# Fitting a helical binder to the strands of a DUF1579 protein

A surface that mixes aromatic rings with charged and polar groups poses a chemical problem: a binder must cover the rings without stripping water from polar atoms that it cannot pair. This site on a DUF1579 domain-containing protein from Kordiimonadales is such a surface, built from strands and their adjoining loops.

Target sequence: MRTICLAPAIALFALSAPATAQSAYSCADTPGFHDFDFWLGNWSVTDRATGKHAGENRIEAIEAHCALVETWAGNGGSTGMSLNLYNPVTARWRQVWVSAGGYSIDIEGRLKDGAMVLEGSIFYYGQPAAIPFRGTWSAEADGSVRQYFQQYDAKTSTWNDWFDGRYERVKAVPQP

Starting minibinder, 64 residues: SRYDELMARAQRLMKQFQEALDAMKKSPGDGKDRAALRGQMQSMMQELQDLLRELQEAAARDGR

Co-folded model of the target and the binder:
């Protein structure tokens, strides 16, 4: 008589229900969330004022296209990040930039005539006041992007250039 | 006194401005690091001008 060890294999049914797109809001399917898509990618950035390479920038869609995140690596080892979001209730974009250099930028606006135009403030940590600040991103015909930032000088009543960057696409750059 | 407080703040601000100048000398010469230093120095100069105006007003009240 052969001893048959029948161990019952308990099959664990992992019930995977298909995700239904009909039960949730979709940022990816809403046109306004795509206004800034021309900035997505991996970029080599040149300072247009000097013609010198300034750093590398990566812009990625996150949270199922509800936001974009920027990760900046400057040539001198400086870094910064921004969160960029479209608010469909107000139809406005907002960027918050932070840097280990001890400053932040908080600007908002909209796509206007094919350019992203944001206005608000720069905050230098340790200084008592917000300074008016503005930025424009433009997609160029050659596939590059221009990022043009200015800071207001209340003493002269002028907008001074802060950074004027030329973005040229590269393949993905390894990040630490 | 108000004058002494303003003078102390002005002295700290001048030290901070010198520190920003020193950091500018060490900057790579391009990119957002130098942009931030230039913008910060602009802000410090505007604050210093405001402090000097307040010091003049405080000195007038105190007979200095």
């Amino acid at each position: 008589m052969r001893t048959i060890c029948l161990a019952p294999a308990i099959a664990l049914f992992a019930l995977s229900a298909p995700a239904t797109a009909q039960s949730a809001y979709s940022c990816a399917d809403t046109p306004g969330f795509h206004d800034f898509d021309f900035w997505l990618g991996n970029w080599s950035v040149t300072d247009r004022a000097t013609g010198k390479h300034a750093g590398e920038n990566r812009i990625e869609a996150i949270e199922a296209h509800c936001a974009l995140v920027e990760t900046w690596a400057g040539n001198g080892g400086s870094t910064g990040m921004s969160l960029n979001l479209y608010n469909p209730v107000t139809a406005r974009w907002r960027q918050v930039w932070v840097s280990a250099g001890g400053y932040s930028i908080d600007i908002e606006g909209r796509l206007k005539d094919g350019a992203m135009v944001l206005e608000g403030s720069i905050f230098y940590y340790g200084q008592p006041a917000a300074i008016p600040f503005r930025g424009t991103w433009s997609a160029e015909a050659d596939g590059s992007v221009r990022q043009y930032f200015q800071q207001y000088d209340a003493k002269t009543s002028t907008w001074n250039d802060w950074f004027d960057g030329r973005y040229e696409r590269v393949k993905a750059v390894p990040q630490p | 006194s108000r004058y002494d407080e303003l003078m102390a703040r002005a002295q700290r601000l001048m030290k901070q401005f010198q520190e920003a100048l020193d950091a500018m000398k060490k900057s790579p010469g391009d990119g957002k690091d130098r942009a931030a230093l230039r913008g910060q120095m602009q802000s410090m100069m505007q604050e210093l001008q405001d402090l000097l105006r307040e010091l003049q007003e405080a000195a007038a009240r105190d007979g200095r």

All structures and binding outcomes here come from computed models of the complex, not from experiment. Each mutant is made from the template, meaning the best design so far, and compared with it. Target residues are labelled as such; all others belong to the binder.

## 1. Asp33Asn and Ala35Glu

Asparagine in place of Asp33 and glutamate in place of Ala35 have a very unfavorable predicted effect on binding. In the template's second helix, Asp33 hydrogen-bonds to target Ser78, while Ala35 rests against target Trp162 and bonds to it through the backbone. The mutant cannot be placed reliably. A longer, charged side chain may suit that ring poorly, though either substitution could be responsible.

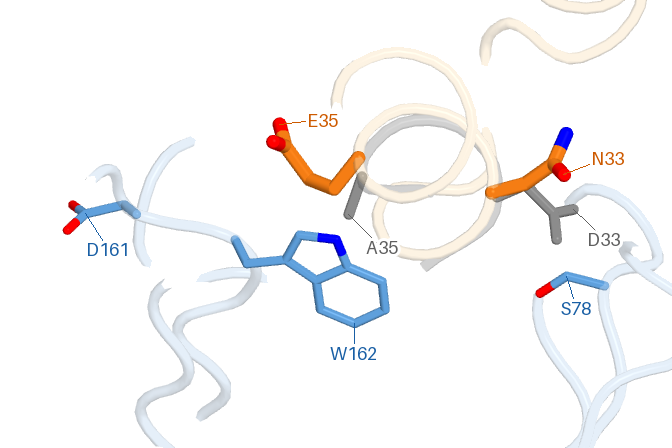
Ala35Glu and Asp33Asn, with old side chains gray, new ones orange, and target Ser78, Asp161 and Trp162 blue. Dashes in these pictures mark polar contacts in a single prediction; a bond that most other predictions lack is treated as absent in the text.

## 2. Asp30Tyr, Ala35Val and Gln46Ser

Tyrosine in place of Asp30, valine in place of Ala35 and serine in place of Gln46 severely compromise predicted affinity. The original residues meet target Lys52, Trp162 and Asp153, respectively. No dependable complex emerges; valine may crowd the tryptophan, and serine may fall short of the aspartate.

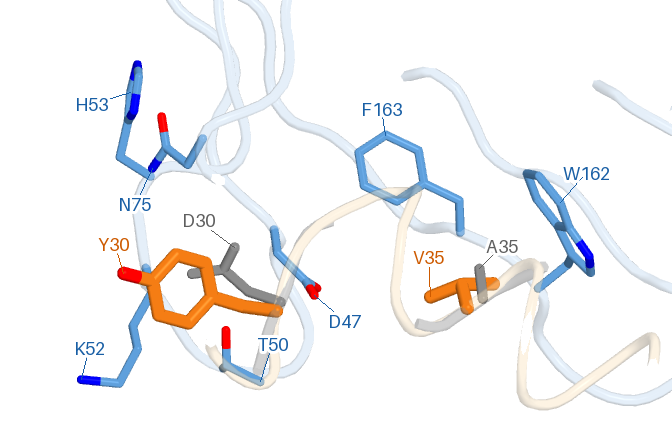
Asp30Tyr and Ala35Val with target Asp47, Lys52, Trp162 and Phe163.

## 3. Pro28Gly, Gln40Lys and Gln42Tyr

With glycine in place of Pro28, lysine in place of Gln40 and tyrosine in place of Gln42, binding is expected to get much weaker. Pro28 has no steady partner, but Gln40 lies against target Tyr124, and Gln42 hydrogen-bonds to target Asn160 and the backbone of target Tyr152. A bulky ring probably cannot reproduce those bonds, although the mutant's placement is too uncertain to tell.

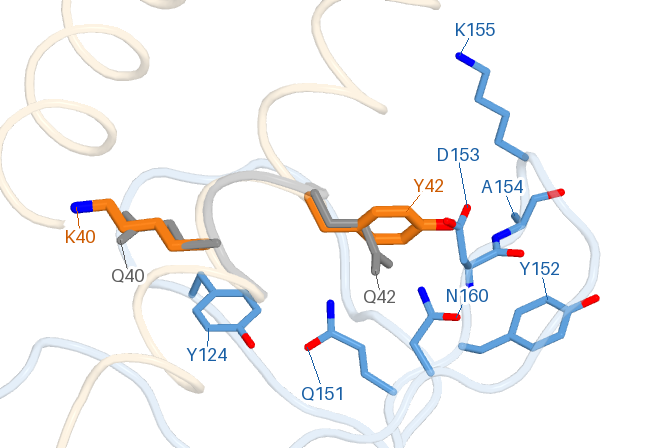
Gln42Tyr and Gln40Lys, laid onto the template's pose, with target Tyr124, Tyr152 and Asn160.

## 4. Arg38Leu and Met44Arg

Leucine in place of Arg38 and arginine in place of Met44 give a complex predicted to be far looser than the template's. Leucine cannot supply Arg38's hydrogen bond to the backbone of target Trp162, and a charge arrives where Met44 only grazes target Gln127. The model finds no convincing arrangement, and the two effects remain entangled.

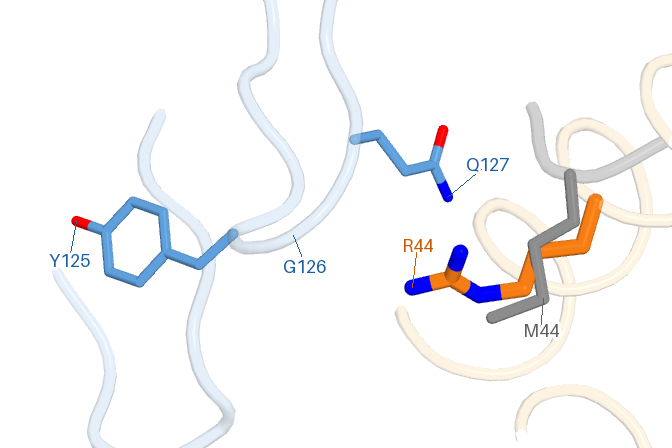
Met44Arg with target Tyr125, Gly126 and Gln127.

## 5. Leu13Ser and Gln40Tyr

Carrying serine in place of Leu13 and tyrosine in place of Gln40, the binder roughly matches the template in predicted binding. Position 13 still lacks a steady contact. Tyr40 keeps target Tyr124 and, along with Met44, now leans on target Gln127. Position 40 apparently has room for a ring, but the extra contact brings no clear gain, and the template stays.

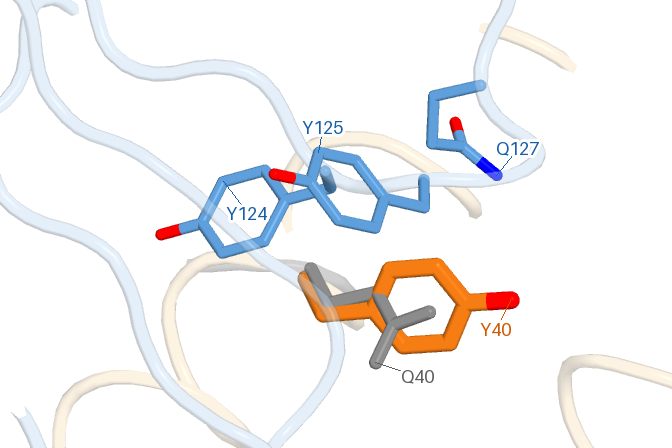
Gln40Tyr with target Tyr124, Tyr125 and Gln127.

## 6. Ala35Val, Gln42Val and Ser43Glu

Valines in place of Ala35 and Gln42, with glutamate in place of Ser43, are computed to be very unfavorable. Valine lacks Gln42's hydrogen-bonding amide, and glutamate adds length and charge where Ser43 bonds to target Gln127. Either, or added bulk beside target Trp162, could explain why no credible docking results.

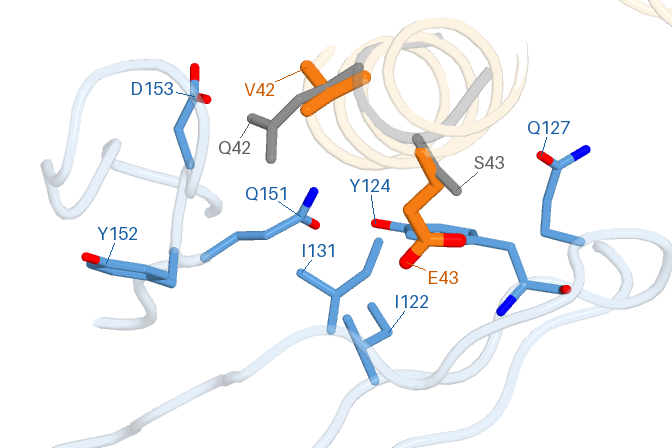
Gln42Val and Ser43Glu, laid onto the template's pose, with target Gln127, Tyr152 and Asp153.

## 7. Ala35Ile and Gln40Ala

Isoleucine in place of Ala35 and alanine in place of Gln40 sharply reduce predicted affinity. One adds a branched side chain at target Trp162; the other trims the side chain that meets target Tyr124. Crowding and lost packing are both plausible, but the binding geometry is unresolved.

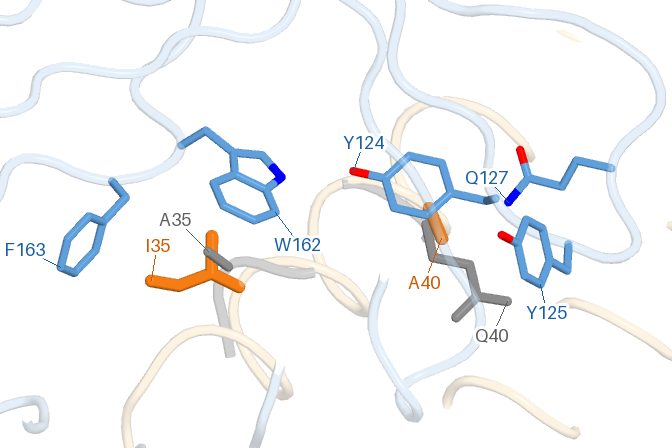
Gln40Ala and Ala35Ile with target Tyr124, Gln127, Trp162 and Phe163.

## 8. Leu13Ile, Pro28Gln and Lys32Ala

The expected effect of isoleucine in place of Leu13, glutamine in place of Pro28 and alanine in place of Lys32 is weaker binding. Lys32 lies among target Trp72, Trp97, Trp162 and Phe163 and forms a salt bridge with target Glu70. Lysine suits this setting, offering a hydrocarbon stem to rings and a positive tip to the acid. Alanine retains only target Trp72. Positions 13 and 28 make no steady contact before or after, so losing lysine is the likeliest cause.

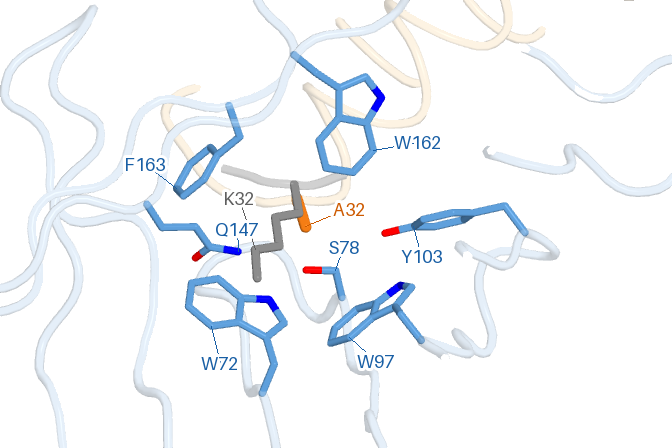
Lys32Ala with target Trp72, Trp97, Trp162 and Phe163.

## 9. Asp30Leu, Gly31Met and Asp33Ser

Leucine in place of Asp30, methionine in place of Gly31 and serine in place of Asp33 are predicted to loosen binding greatly. The aspartates contact target Lys52 and Ser78, while Gly31 skims target Asp47, Ala54 and Phe163. The mutant has no trustworthy placement. Perhaps this loop needs glycine's small size or backbone freedom.

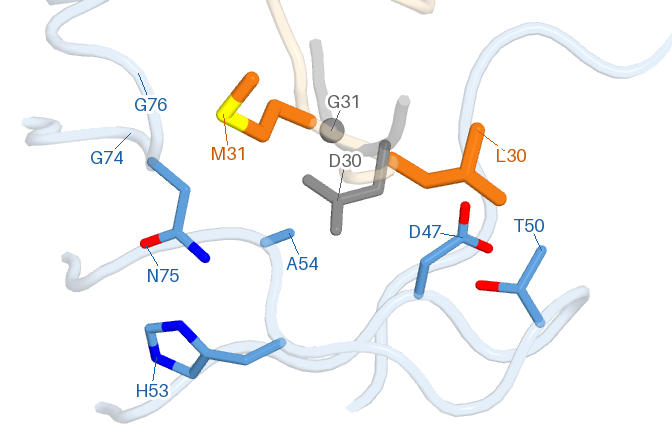
Asp30Leu and Gly31Met with target Asp47, Thr50, His53 and Ala54.

## 10. Ala35Val and Gly39His

Carrying valine in place of Ala35 and histidine in place of Gly39, the binder forms a far weaker modelled interaction. Both original residues hydrogen-bond through their backbones, to target Trp162 and Gln151 respectively. Such bonds require close approach, which larger side chains may prevent; the model settles on no reliable fit.

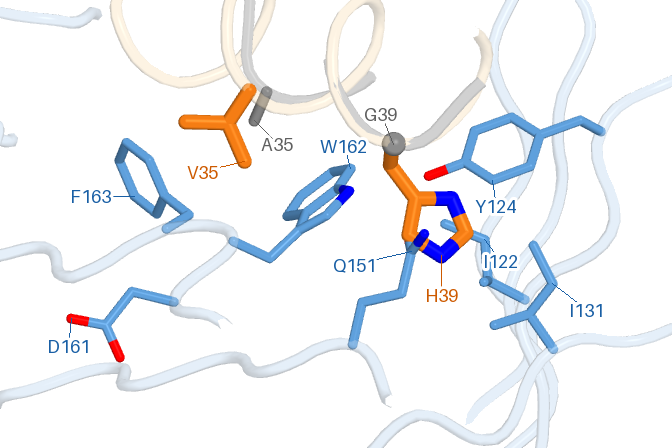
Gly39His and Ala35Val, laid onto the template's pose, with target Tyr124, Gln151 and Trp162.

## 11. Leu13Gln and Gln46Asn

Glutamine in place of Leu13 and asparagine in place of Gln46 have a favorable predicted effect. Unlike leucine, Gln13 reaches from the first helix to hydrogen-bond with target Gln127. Asn46 preserves the bond to target Asp153 and adds contact with target Lys155. Together these gains seem to outweigh Glu47's lost contact with target Pro128. This mutant becomes the template.

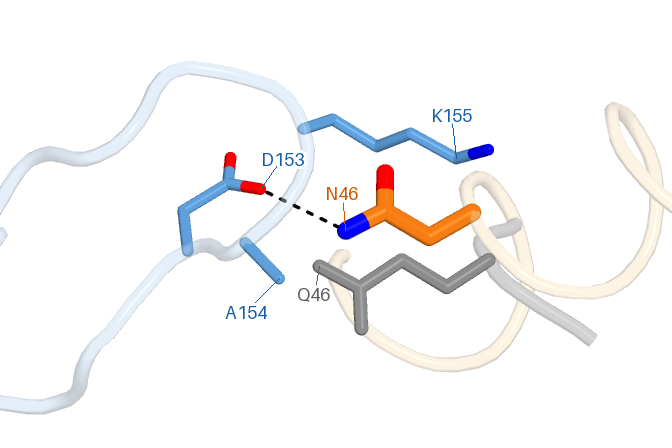
Gln46Asn with target Asp153, Ala154 and Lys155.

## 12. Asp30His, Gln40Leu and Met44Ile

Histidine in place of Asp30, leucine in place of Gln40 and isoleucine in place of Met44 boost predicted affinity. Asp30 sits near the like charge of target Asp47; histidine presumably relieves that repulsion while touching target Thr50 and Lys52. Leu40 spans target Tyr124 and Gln127, whereas Ile44 remains peripheral. Elsewhere, Gln16 gains a hydrogen bond to the backbone of target Tyr125, and Pro28 meets target Gly76. No single substitution can take the credit, and all three enter the template.

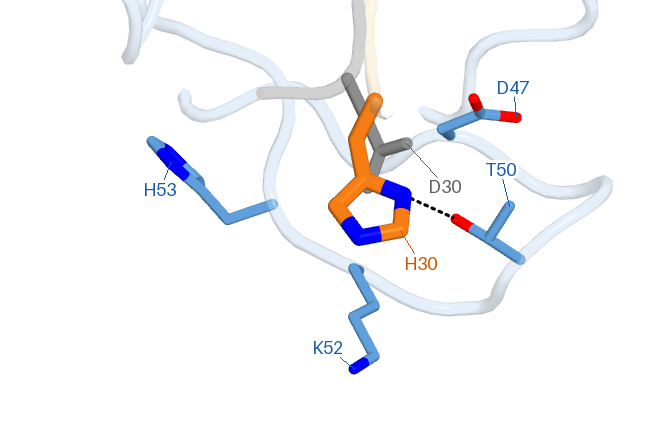
Asp30His with target Asp47, Thr50, Lys52 and His53.

## 13. Ala35Ile and Asp50Tyr

With isoleucine in place of Ala35 and tyrosine in place of Asp50, binding is expected to get much weaker. Ile35 touches target Trp162 and Phe163 but loses its backbone hydrogen bond, and Tyr50 forfeits a salt bridge with target Lys155. Bonds from Lys32 to target Gln147 and Asp33 to target Ser78 also vanish, suggesting that the helix sits less snugly.

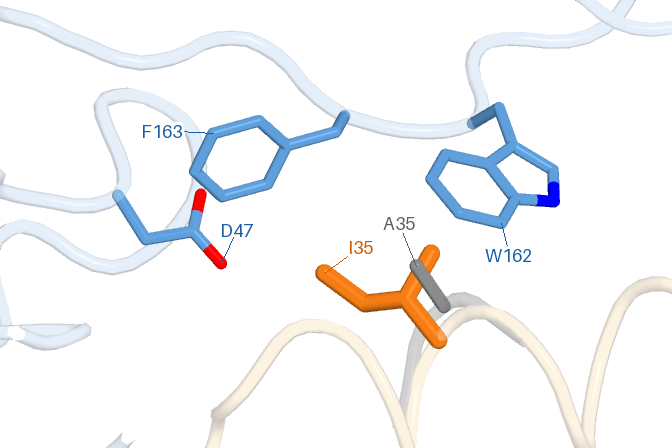
Ala35Ile with target Asp47, Trp162 and Phe163.

## 14. Gly29Asp and Ser43Ala

Aspartate in place of Gly29 and alanine in place of Ser43 give a complex predicted to be tighter than the template's. Asp29 forms a salt bridge with target Lys52 where glycine has no steady partner. Ala43 gives up serine's hydrogen bond to target Gln127 but stays against it. The new charge pair plausibly helps, and both substitutions join the template.

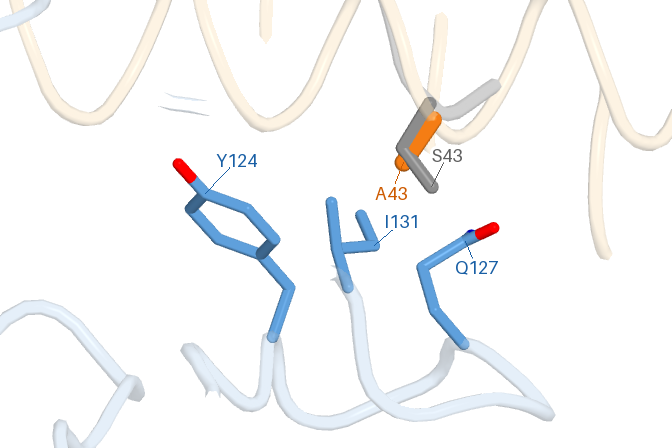
Ser43Ala with target Tyr124, Gln127 and Ile131.

## 15. Gln16Tyr, Ala35Tyr and Glu47Gln

Carrying tyrosines in place of Gln16 and Ala35 and glutamine in place of Glu47, the binder forms a far weaker predicted interaction. Tyr16 loses the hydrogen bonds to target Tyr125 and Gln127. Tyr35 gains one to target Asp47 but sacrifices the backbone bond to target Trp162, and Lys32 loses its bond to target Gln147. Position 47 touches target Pro128 in both designs. The new ring contacts apparently cannot repay these losses.

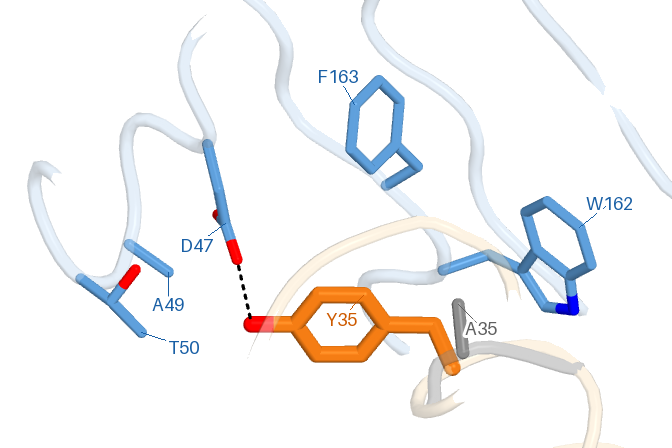
Ala35Tyr with target Asp47, Trp162 and Phe163.

## 16. Asp33Glu and Gln42Asn

Glutamate in place of Asp33 and asparagine in place of Gln42 are computed to be about neutral for binding. Glu33 touches target Ser78 without a hydrogen bond, Asn42 trades bonds to target Tyr152 and Asn160 for one to target Asp153, and Ala43 leaves target Gln127. The contacts do not explain why this costs so little. The template is unchanged.

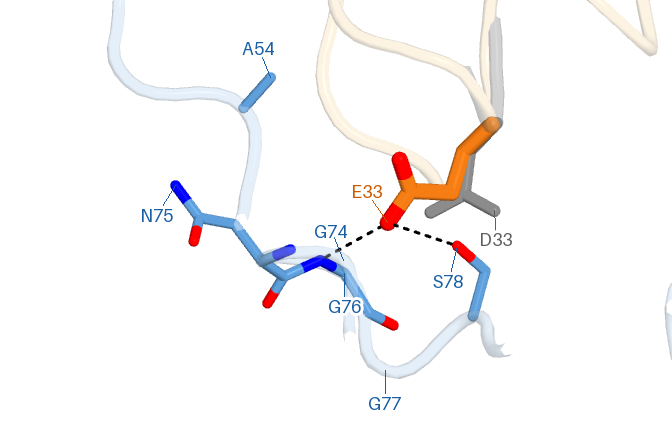
Asp33Glu with target Gly76, Gly77 and Ser78.

## 17. Gln13Lys and Lys32Tyr

Lysine in place of Gln13 and tyrosine in place of Lys32 compromise predicted affinity. Lys13 still bonds to target Gln127, although Gln16 loses its bond to target Tyr125 and Ala43 its contact with target Gln127. Tyr32 nestles among the target's rings and bonds to target Gln147, but cannot form the salt bridge with target Glu70. Alongside mutant 8, this suggests that charge matters at position 32.

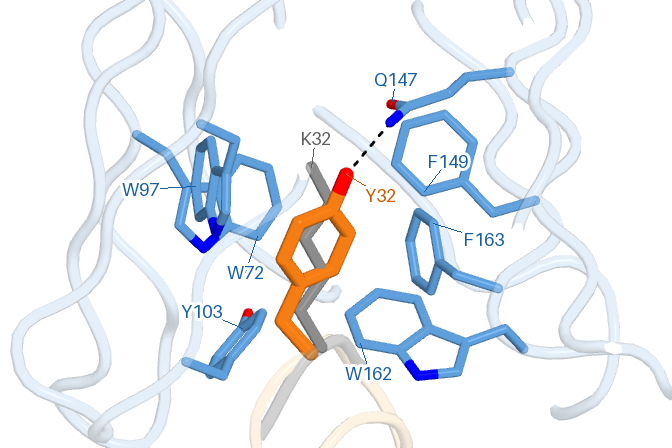
Lys32Tyr with target Trp72, Trp97, Gln147, Trp162 and Phe163.

## 18. Asp29Pro and Gln42Tyr

The expected effect of proline in place of Asp29 and tyrosine in place of Gln42 is much weaker binding. Neither new residue holds a steady contact, so the salt bridge with target Lys52 and the bonds to target Tyr152 and Asn160 disappear. The binder also shifts, taking Pro28 off target Gly76 and breaking Lys32's bond to target Gln147.

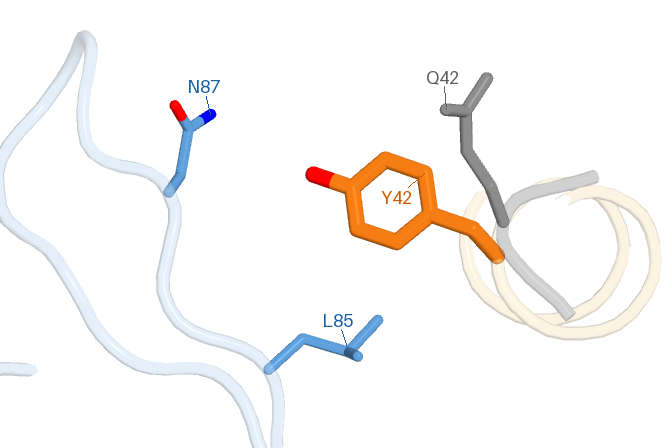
Gln42Tyr, with the template laid onto the new pose, beside target Leu85 and Asn87.

## The resulting design and what the target favors

Mutant 14 is the overall best, with predicted binding far better than the start's. It carries Gln13, Asp29, His30, Leu40, Ala43, Ile44 and Asn46.

Final sequence: SRYDELMARAQRQMKQFQEALDAMKKSPDHGKDRAALRGLMQAIMNELQDLLRELQEAAARDGR

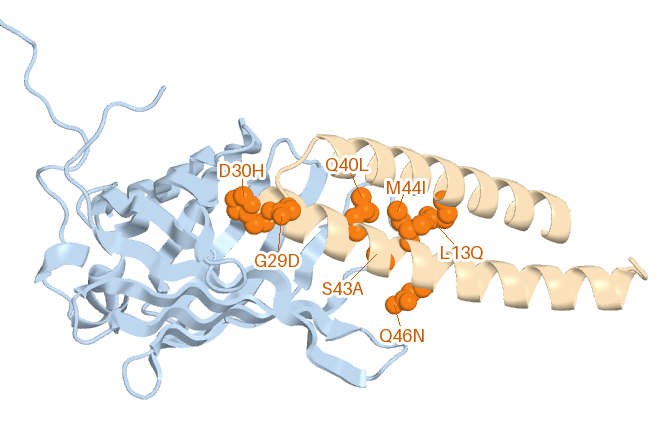
The whole final complex, with the target pale blue, the binder pale orange and side chains that differ from the start as orange spheres.

Because substitutions come in groups, preferences at single positions are inferences. The predictions favor a second helix held close to the target's strands: lysine at 32 among the aromatic rings and paired with target Glu70, alanine at 35 and glycine at 39 permitting backbone hydrogen bonds, and an amide at 42 near target Asp153. Position 33 accepts either acidic residue, and position 40 accepts leucine or tyrosine against target Tyr124 and Gln127.

Around this core, they favor glutamines at 13 and 16 bonding to the loop around target Gln127, a small residue at 43, and asparagine at 46. Aspartates at 29 and 50 complement target Lys52 and Lys155, while histidine at 30 and glycine at 31 fit beside target Asp47.

The predictions argue against removing the positive charge at 32 or putting tyrosine or valine at 42. Above all, they argue against enlarging Ala35: every mutant that does so fares far worse, even when the larger side chain touches more of the target.